# Fitting a minibinder to the strand edge of an acetyltransferase domain

The surface this binder covers has an exposed β-strand edge, a neighboring helix with both greasy and charged side chains, and a rim that includes the N-terminal tail. It belongs to an N-acetyltransferase domain-containing protein, and the binder is an 86-residue miniprotein. Every structure here is a model, and every binding effect is predicted from those models rather than measured.

Target sequence: MNRALPVVRLRVPTDEDAVAWHRIFDDPDVMEFHGGASAELSVYEELTARQRRHDAERGFCLWTMADDRGRVIGFTGAQPWPHEWGPSGEIEIGWRLGREFWGKGYATAAAQMTLERLRAAGVKSVVAMVRPGNERSISVTKRLGMELRETYPHPRFDEEALCFGLHL

Starting binder: MSSRRRVRLEELEEALRELLEENSSNSSDDDEVFYSFKADNGDYVVSILPATSAEELYRSIEEIVKKYGDSDTEIIIKYLPKRRRR

Backbone model:
């Protein structure tokens, strides 16, 4: 029997969301493919502030994901690729969910919304950068219809980062 | 292939019917329908539902749109086949 996914709400992250992100991502399983170590609260304060600027300037950002009860699930959205290595000049999409929200379709549903917002903003193509062992994220890229486009040597790990692409 | 629609509530059930019909020849029990809209407070609201019937989908989506939006709210719907092709 198919079950409906609960309703997900996406909002521009607030100062209060930085605290929620800090708490949710204080988990080595969540951070496995994002550097492995918990980040300080100040990192999330800067990250959420940057996303508010992205929203103001571009009409999209990394949004806070919340369930229908208002509980913060994680974040999803889009931003300009921020590094000197990799797909310079591209718009990346991404997601990071608290561990208890994995395997429930939240990432896919929120990423579909990200694509709709990017279309409305005139973005013509996007990438998702994924580490090779991150099977959950690879599955999301496939569900979105993305195709592996190329790989890049990762600056920190002895591996090739996977660059999935999609025309909007 | 037109797998995506942008409609208001008054057009929604017919748009869902058309969407399901356009995808019926290759459909799967696992297929889904995505919907999203911008709520009155500016949040984006999104969900994915089983691709059952236009009437069932309409009732489910209408409930959520009335909770967070109104009759002028534009709703995006999209058919999501469970399996992706290369």
């Amino acid at each position: 029997m198919n079950r409906a996914l609960p309703v997900v709400r996406l909002r521009v992250p607030t100062d209060e969301d930085a605290v929620a992100w800090h708490r949710i991502f204080d988990d080595p399983d969540v951070m496995e493919f994002h550097g492995g170590a918990s980040a300080e609260l100040s990192v999330y304060e800067e990250l959420t502030a940057r996303q508010r600027r992205h929203d103001a300037e571009r009409g999209f950002c990394l949004w806070t994901m919340a369930d229908d009860r208002g509980r913060v699930i994680g974040f999803t959205g889009a931003q300009p690729w921020p590094h000197e290595w990799g797909p310079s000049g591209e718009i990346e999409i991404g997601w990071r969910l608290g561990r208890e929200f994995w395997g429930k379709g939240y990432a896919t549903a929120a990423a579909q919304m990200t694509l709709e917002r990017l279309r409305a903003a005139g973005v013509k193509s996007v990438v998702a950068m994924v580490r090779p062992g991150n099977e959950r994220s690879i599955s999301v890229t496939k569900r979105l219809g993305m195709e592996l486009r190329e790989t890049y040597p990762h600056p920190r790990f002895d591996e090739e980062a996977l660059c999935f692409g999609l025309h909007l | 292939m037109s797998s995506r629609r942008r409609v208001r509530l008054e057009e929604l059930e017919e748009a869902l019917r058309e969407l399901l019909e356009e995808n019926s020849s290759n459909s799967s029990d696992d297929d889904e329908v995505f919907y999203s809209f911008k709520a009155d407070n500016g949040d984006y609201v999104v969900s994915i539902l089983p691709a059952t019937s236009a009437e069932e989908l309409y009732r489910s989506i209408e409930e959520i749109v009335k909770k967070y939006g109104d009759s002028d709210t534009e709703i995006i719907i999209k058919y999501l086949p469970k399996r992706r092709r290369r």

The binder's third strand pairs with the target's backbone at Leu5, Val8 and Leu10, while its sheet lies against the target helix carrying Ala109, Gln112, Met113 and Glu116. Each step edits the parent, meaning the best binder so far, and is compared with it.

## The third strand and the target helix

Problem: Binder Val46 touches target Val8, Ala109 and Met113, while binder Ile48 touches Ala109 and pairs with the Leu5 backbone. Classify Val46→Ala/Ile48→Leu as affinity-enhancing, affinity-reducing or neutral in the model.

Solution: Predicted to be affinity-enhancing, so this becomes the parent. Ala46 keeps its backbone hydrogen bond to target Val8 and its contact with Met113. Leu48 gives up the Leu5 bond but reaches target Thr108 as well as Ala109. The pair may seat the strand more comfortably, though neither edit can be credited alone.

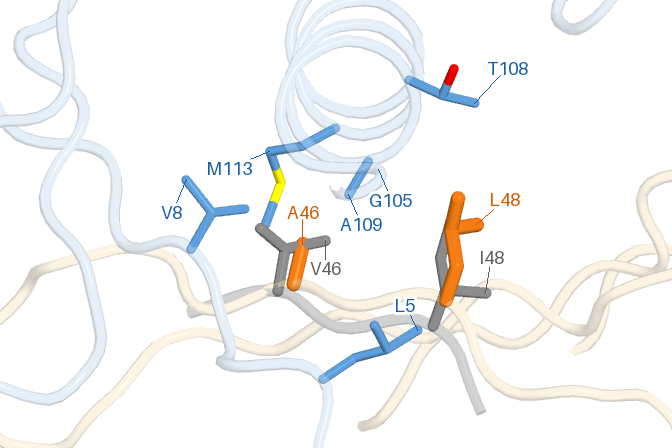
Val46→Ala/Ile48→Leu near target Val8, Thr108, Ala109 and Met113, with old side chains gray, new ones orange and target residues blue. Dashes in these pictures mark polar contacts in a single prediction; a bond that most other predictions lack is treated as absent in the text.

Problem: Binder Leu48 rests on target Thr108 and Ala109, and binder Tyr68 on target Arg9. Is the design a worse binder than its parent after Leu48→Trp/Tyr68→Glu?

Solution: Yes, it is predicted to bind far worse. Trp48 reaches target Arg3, Pro6, Gly105 and Ala109, hydrogen-bonding to the Gly105 backbone, and Glu68 forms a salt bridge with Arg9. These gains may not repay the cost of fitting a bulky indole or losing the tyrosine ring.

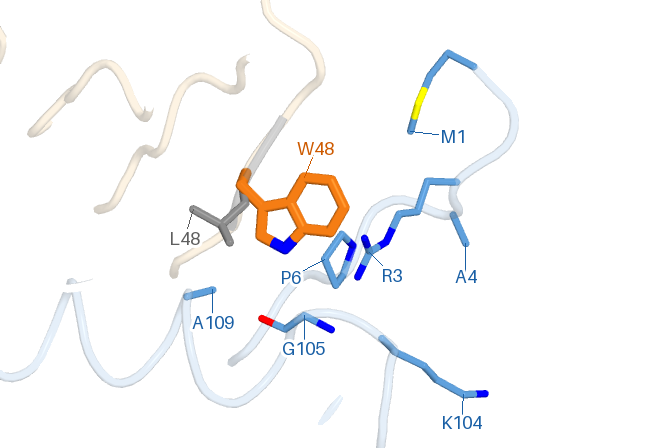
Leu48→Trp among target Arg3, Pro6, Gly105 and Ala109.

Problem: Binder Phe34 lies across target Gln112, Met113 and Glu116, and binder Lys78 sits near the like-charged target Arg119. True or false: Phe34→Leu/Lys78→Tyr strengthens predicted binding.

Solution: False; modelled binding gets much weaker. Tyr78 removes the charge repulsion and touches target Gln112. Leu34 meets Ala109 and Gln112 but no longer covers Met113 or Glu116, which suggests that it is too small to stand in for the ring.

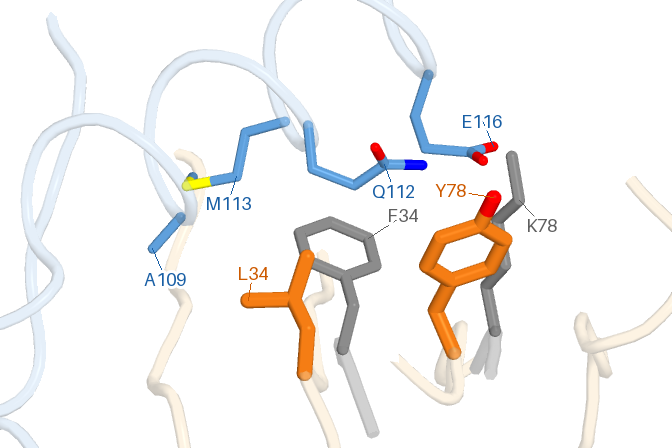
Phe34→Leu/Lys78→Tyr against target Ala109, Gln112, Met113 and Glu116.

Problem: Binder Phe34 covers the target helix around Met113, while binder Asp43 only grazes target Arg9, Leu10 and Arg11. In which direction, if any, does Phe34→Gln/Asp43→Asn move binding?

Solution: Steeply downward, by prediction. The model finds no reliable placement for this binder, so there are no new contacts to read. Putting a polar amide in place of the phenyl ring is a plausible cause.

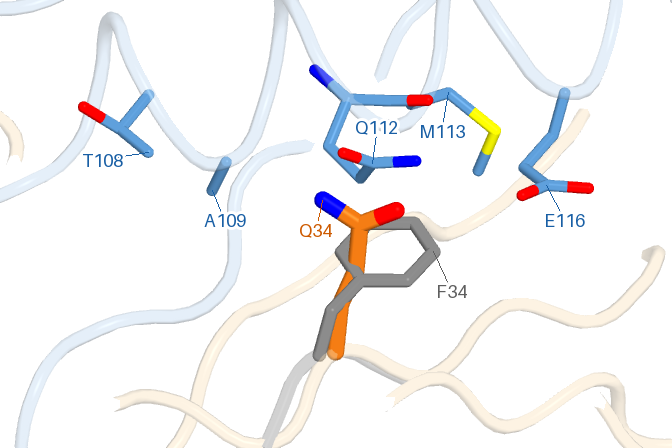
Phe34→Gln laid onto the parent's pose, beside target Gln112, Met113 and Glu116.

## Along the paired strands and out to the rim

Problem: Binder Asp43 skims target Arg9 through Arg11, and binder Lys82 leans on target Arg143 despite their shared charge. Where does Asp43→Glu/Lys82→Ala land relative to the parent?

Solution: Below it in predicted binding. Glu43 makes a salt bridge with target Arg9 and touches Arg11, but Ala82 hardly reaches Arg143, and binder Ser36 loses contact with target Met113. The charges look better matched, so the lost packing may matter more.

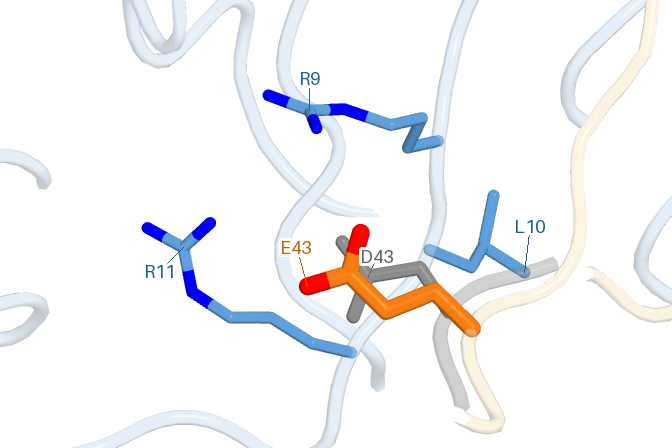
Asp43→Glu beside target Arg9, Leu10 and Arg11.

Problem: Binder Leu48 contacts target Thr108 and Ala109, and binder Lys82 contacts target Arg143. Would you expect Leu48→Ile/Lys82→Val to bind less well than the parent?

Solution: Yes, weaker binding is expected. Ile48 holds on to the helix and regains the backbone bond to target Leu5, while Val82 falls almost out of reach of Arg143. Shortening the lysine is again a suspect, although the change in branching at position 48 could also contribute.

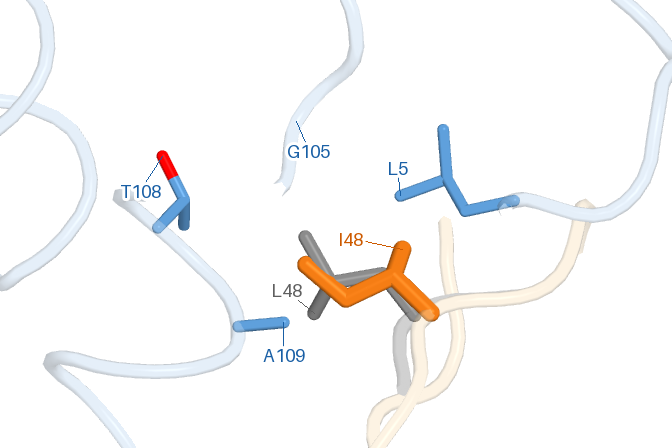
Leu48→Ile with target Leu5, Gly105, Thr108 and Ala109.

Problem: Binder Asp43 has little contact with target Arg9, while binder Ala46 pairs with target Val8 and touches Met113. Is Asp43→Ile/Ala46→Thr affinity-enhancing, affinity-reducing or neutral?

Solution: Affinity-reducing, in the model. Ile43 rests on target Arg9, and Thr46 adds packing against Val8 and Ala109 plus a hydrogen bond to the Ala109 backbone. Binder Ser47, however, loses target Val7. A branched side chain at position 46 may nudge the strand out of its best fit.

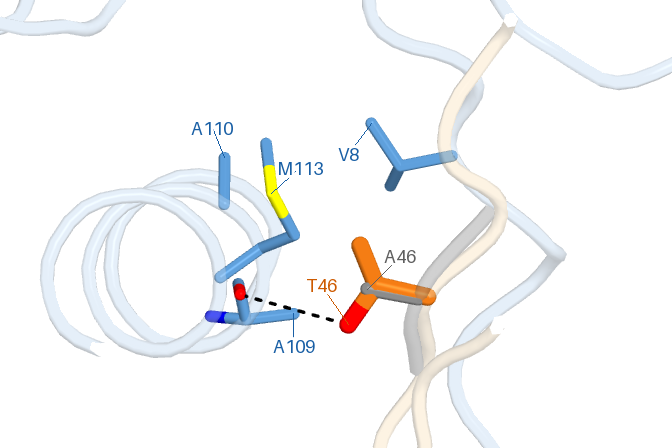
Ala46→Thr among target Val8, Ala109, Ala110 and Met113.

Problem: Binder Ser36 touches target Met113, and binder Ser47 touches target Val7. Does Ser36→Gly/Ser47→Thr make a worse binder than the parent?

Solution: No, it is predicted to bind better, and both edits carry forward into the new parent. Thr47 stays on target Val7 and hydrogen-bonds to the Pro6 backbone, while Gly36 only brushes Met113. Binder Ala46 now reaches target Ala109, and binder Glu63 and Ile64 meet target Leu5. Together the edits may let the surfaces settle closer.

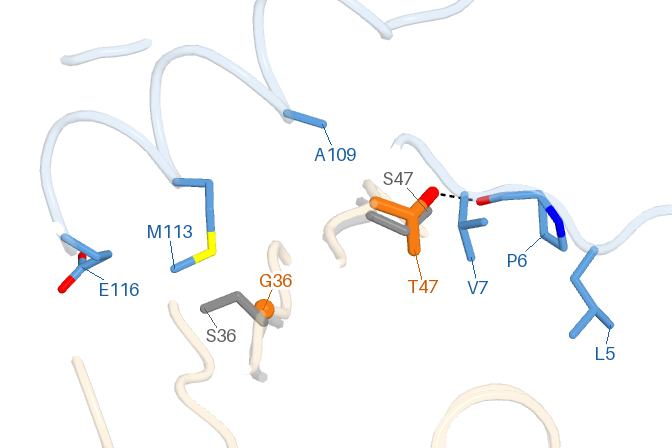
Ser36→Gly/Ser47→Thr with target Leu5, Pro6, Val7 and Met113.

## Around target Leu10 and Arg117

Problem: Binder Tyr44 pairs with the target Leu10 backbone and lies against Met113 and Arg117. Binder Lys67 touches target Leu5 and forms a salt bridge with target Asp68. True or false: Tyr44→Leu/Lys67→Arg strengthens predicted binding.

Solution: False; computed binding is far weaker. The binder shifts on the target, leaving Leu44 without a consistent partner and Arg67 just grazing target Glu116. The original residues probably help fix the pose, but this step cannot separate their roles.

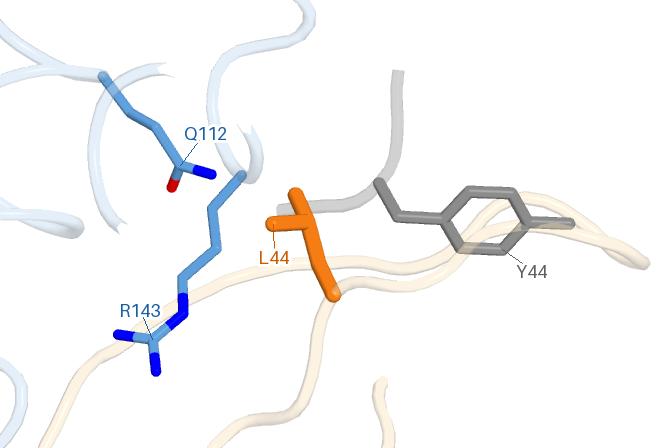
Tyr44→Leu near target Gln112 and Arg143, with the parent laid onto the new pose.

Problem: Binder Tyr44 meets target Leu10, Met113 and Arg117, while binder Lys78 now only skims target Gln112 and Glu116. Give the direction of any change in binding for Tyr44→Leu/Lys78→Leu.

Solution: No real change is predicted, and the parent stays. Leu44 keeps the backbone bond and nestles against target Leu10, Trp63, Met113 and Arg117, while Leu78 touches Gln112. Leucine can evidently fit at position 44 in this setting, though a gain from one edit could hide a loss from the other.

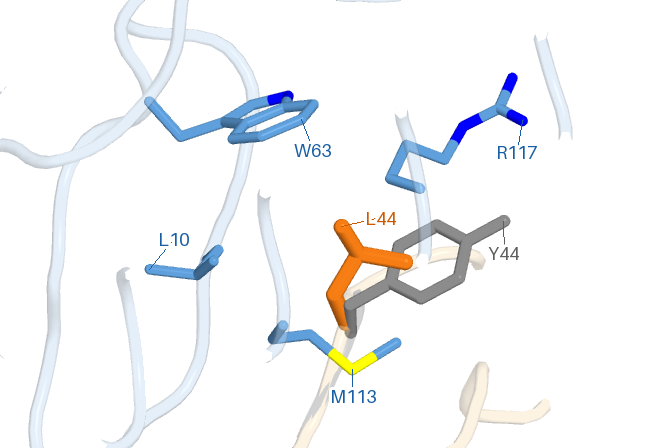
Tyr44→Leu among target Leu10, Trp63, Met113 and Arg117.

Problem: Binder Tyr44 rests on target Met113 and Arg117, and binder Lys82 on target Arg143. Where does Tyr44→Leu/Lys82→Ala land against the parent?

Solution: Far below it in the prediction. No trustworthy pose emerges, so contacts cannot explain the drop. Since Leu44 is tolerated alongside Leu78, its effect may depend on the accompanying edit, and Lys82 again looks worth keeping.

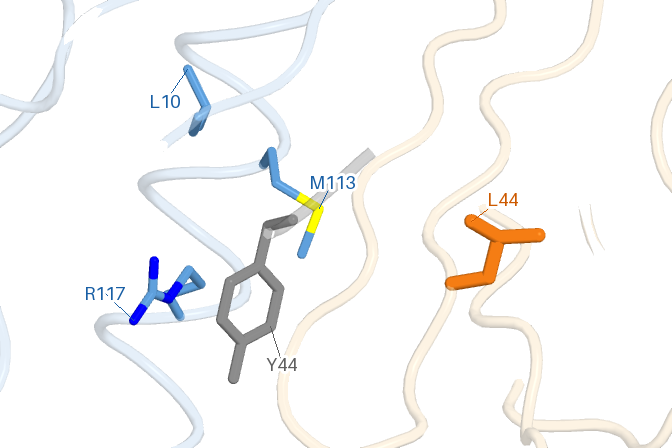
Tyr44→Leu laid onto the parent's pose, beside target Leu10, Met113 and Arg117.

## The helix face and its flanks

Problem: Binder Arg4 forms a salt bridge with target Glu116, close to Arg119, and binder Ala46 touches target Ala109 and Met113. Would you anticipate weaker binding from Arg4→Lys/Ala46→Gly?

Solution: No, comparable binding is predicted, and the parent is kept. Lys4 preserves the salt bridge. Gly46 loses the side-chain packing but retains its backbone bond to target Val8, while binder Tyr35, Thr47 and Leu49 make new contacts with target Pro6. Position 46 appears to contribute mainly through its backbone.

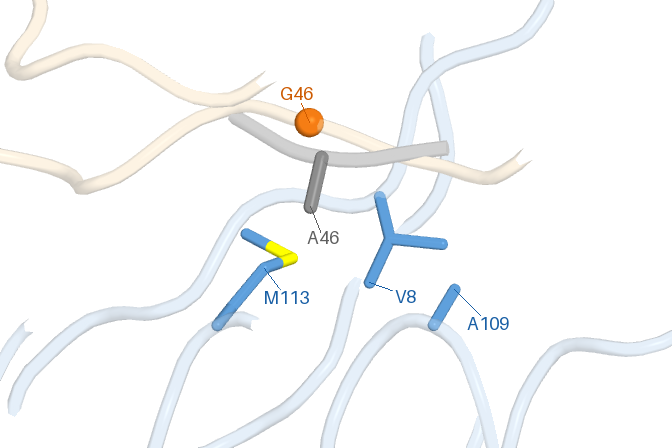
Ala46→Gly beside target Val8, Ala109 and Met113.

Problem: Binder Phe34 spans target Ala109, Gln112, Met113 and Glu116, and binder Leu48 covers target Thr108 and Ala109. Classify Phe34→Asn/Leu48→Tyr as affinity-enhancing, affinity-reducing or neutral.

Solution: Strongly affinity-reducing, as computed. Asn34 touches only target Gln112, while Tyr48 keeps the helix contacts and adds Gly105. Uncovering the helix at position 34 is a likely cost, and a large ring at position 48 may add to it.

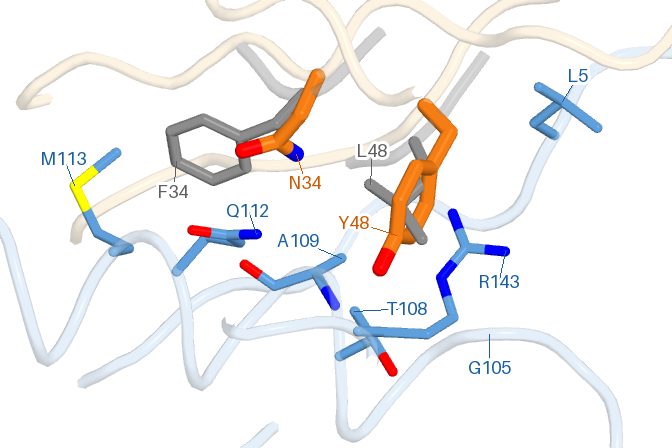
Phe34→Asn/Leu48→Tyr with target Gly105, Thr108, Ala109, Gln112 and Met113.

Problem: Binder Tyr44 lies on target Met113 and Arg117. Binder Tyr68 touches target Arg9 and hydrogen-bonds to target Asp68. Is the design a worse binder after Tyr44→Glu/Tyr68→Phe?

Solution: Yes, far worse by prediction. Glu44 keeps the strand pairing and gains a salt bridge with target Arg117. Phe68 stays on Arg9 but has no hydroxyl to offer target Asp68, which also loses its salt bridge to binder Lys67. The penalty may come from those broken links, from placing a charge beside greasy Leu10 and Met113, or from both.

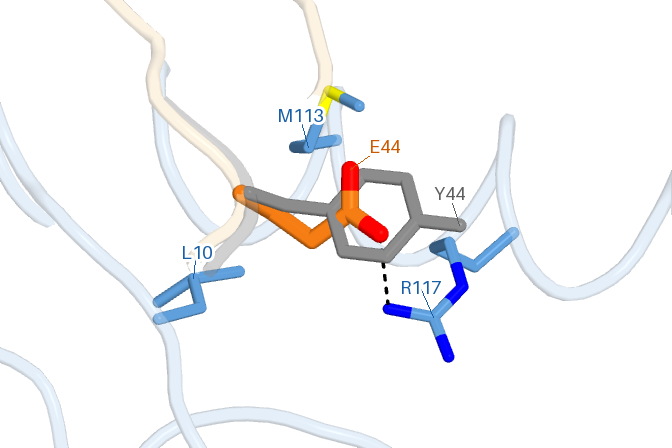
Tyr44→Glu against target Leu10, Met113 and Arg117.

Problem: Binder Ala46 sits against target Ala109 and Met113, and binder Lys67 contacts target Leu5 and Asp68. True or false: Ala46→Tyr/Lys67→Arg strengthens predicted binding.

Solution: False; modelled binding weakens sharply. Tyr46 touches target Val8, Leu10, Ala109, Ala110 and Met113, but Arg67 finds no lasting partner. Binder Leu48 loses target Thr108, and binder Glu63 and Ile64 lose target Leu5. The large ring may act as a wedge, gaining local contacts at the expense of others.

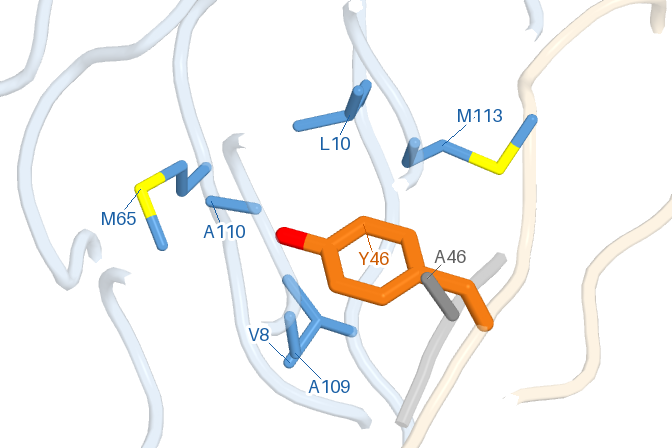
Ala46→Tyr among target Val8, Leu10, Ala109, Ala110 and Met113.

## The whole interface

The best design carries Ser36→Gly/Val46→Ala/Ser47→Thr/Ile48→Leu. It is predicted to bind far better than the starting binder, and its interface is modelled with confidence.

Final binder: MSSRRRVRLEELEEALRELLEENSSNSSDDDEVFYGFKADNGDYVATLLPATSAEELYRSIEEIVKKYGDSDTEIIIKYLPKRRRR

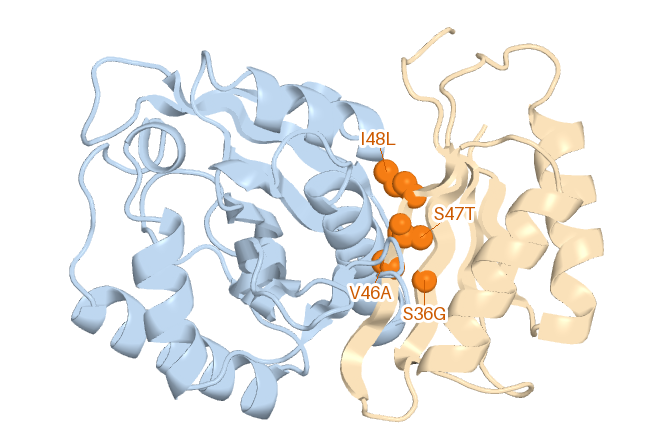
The final complex, with the target pale blue, the binder pale orange and the side chains that differ from the start as orange spheres.

What does this target want from a binder? Because the edits come in pairs, preferences at single positions are inferences. The predictions favor a strand that pairs with target Val8 and Leu10 through binder positions 46 and 44. Position 46 does best small, as alanine or possibly glycine. Position 44 suits tyrosine, with leucine tolerated in only one pairing. Threonine at 47 together with glycine at 36 is also favored.

Against the target helix, the predictions favor a broad phenylalanine at binder position 34 and a medium-sized leucine at 48. At the rim, they support a positive residue at binder position 4 for target Glu116, binder Lys67 and Tyr68 for target Asp68, and binder Lys82 against target Arg143.

They disfavor smaller or polar replacements at binder position 34, a negative charge at 44, branching or bulk at 46, and aromatic rings at 48. On this surface, an extra salt bridge or a larger side chain does not improve predicted binding when it comes at the cost of the surrounding fit.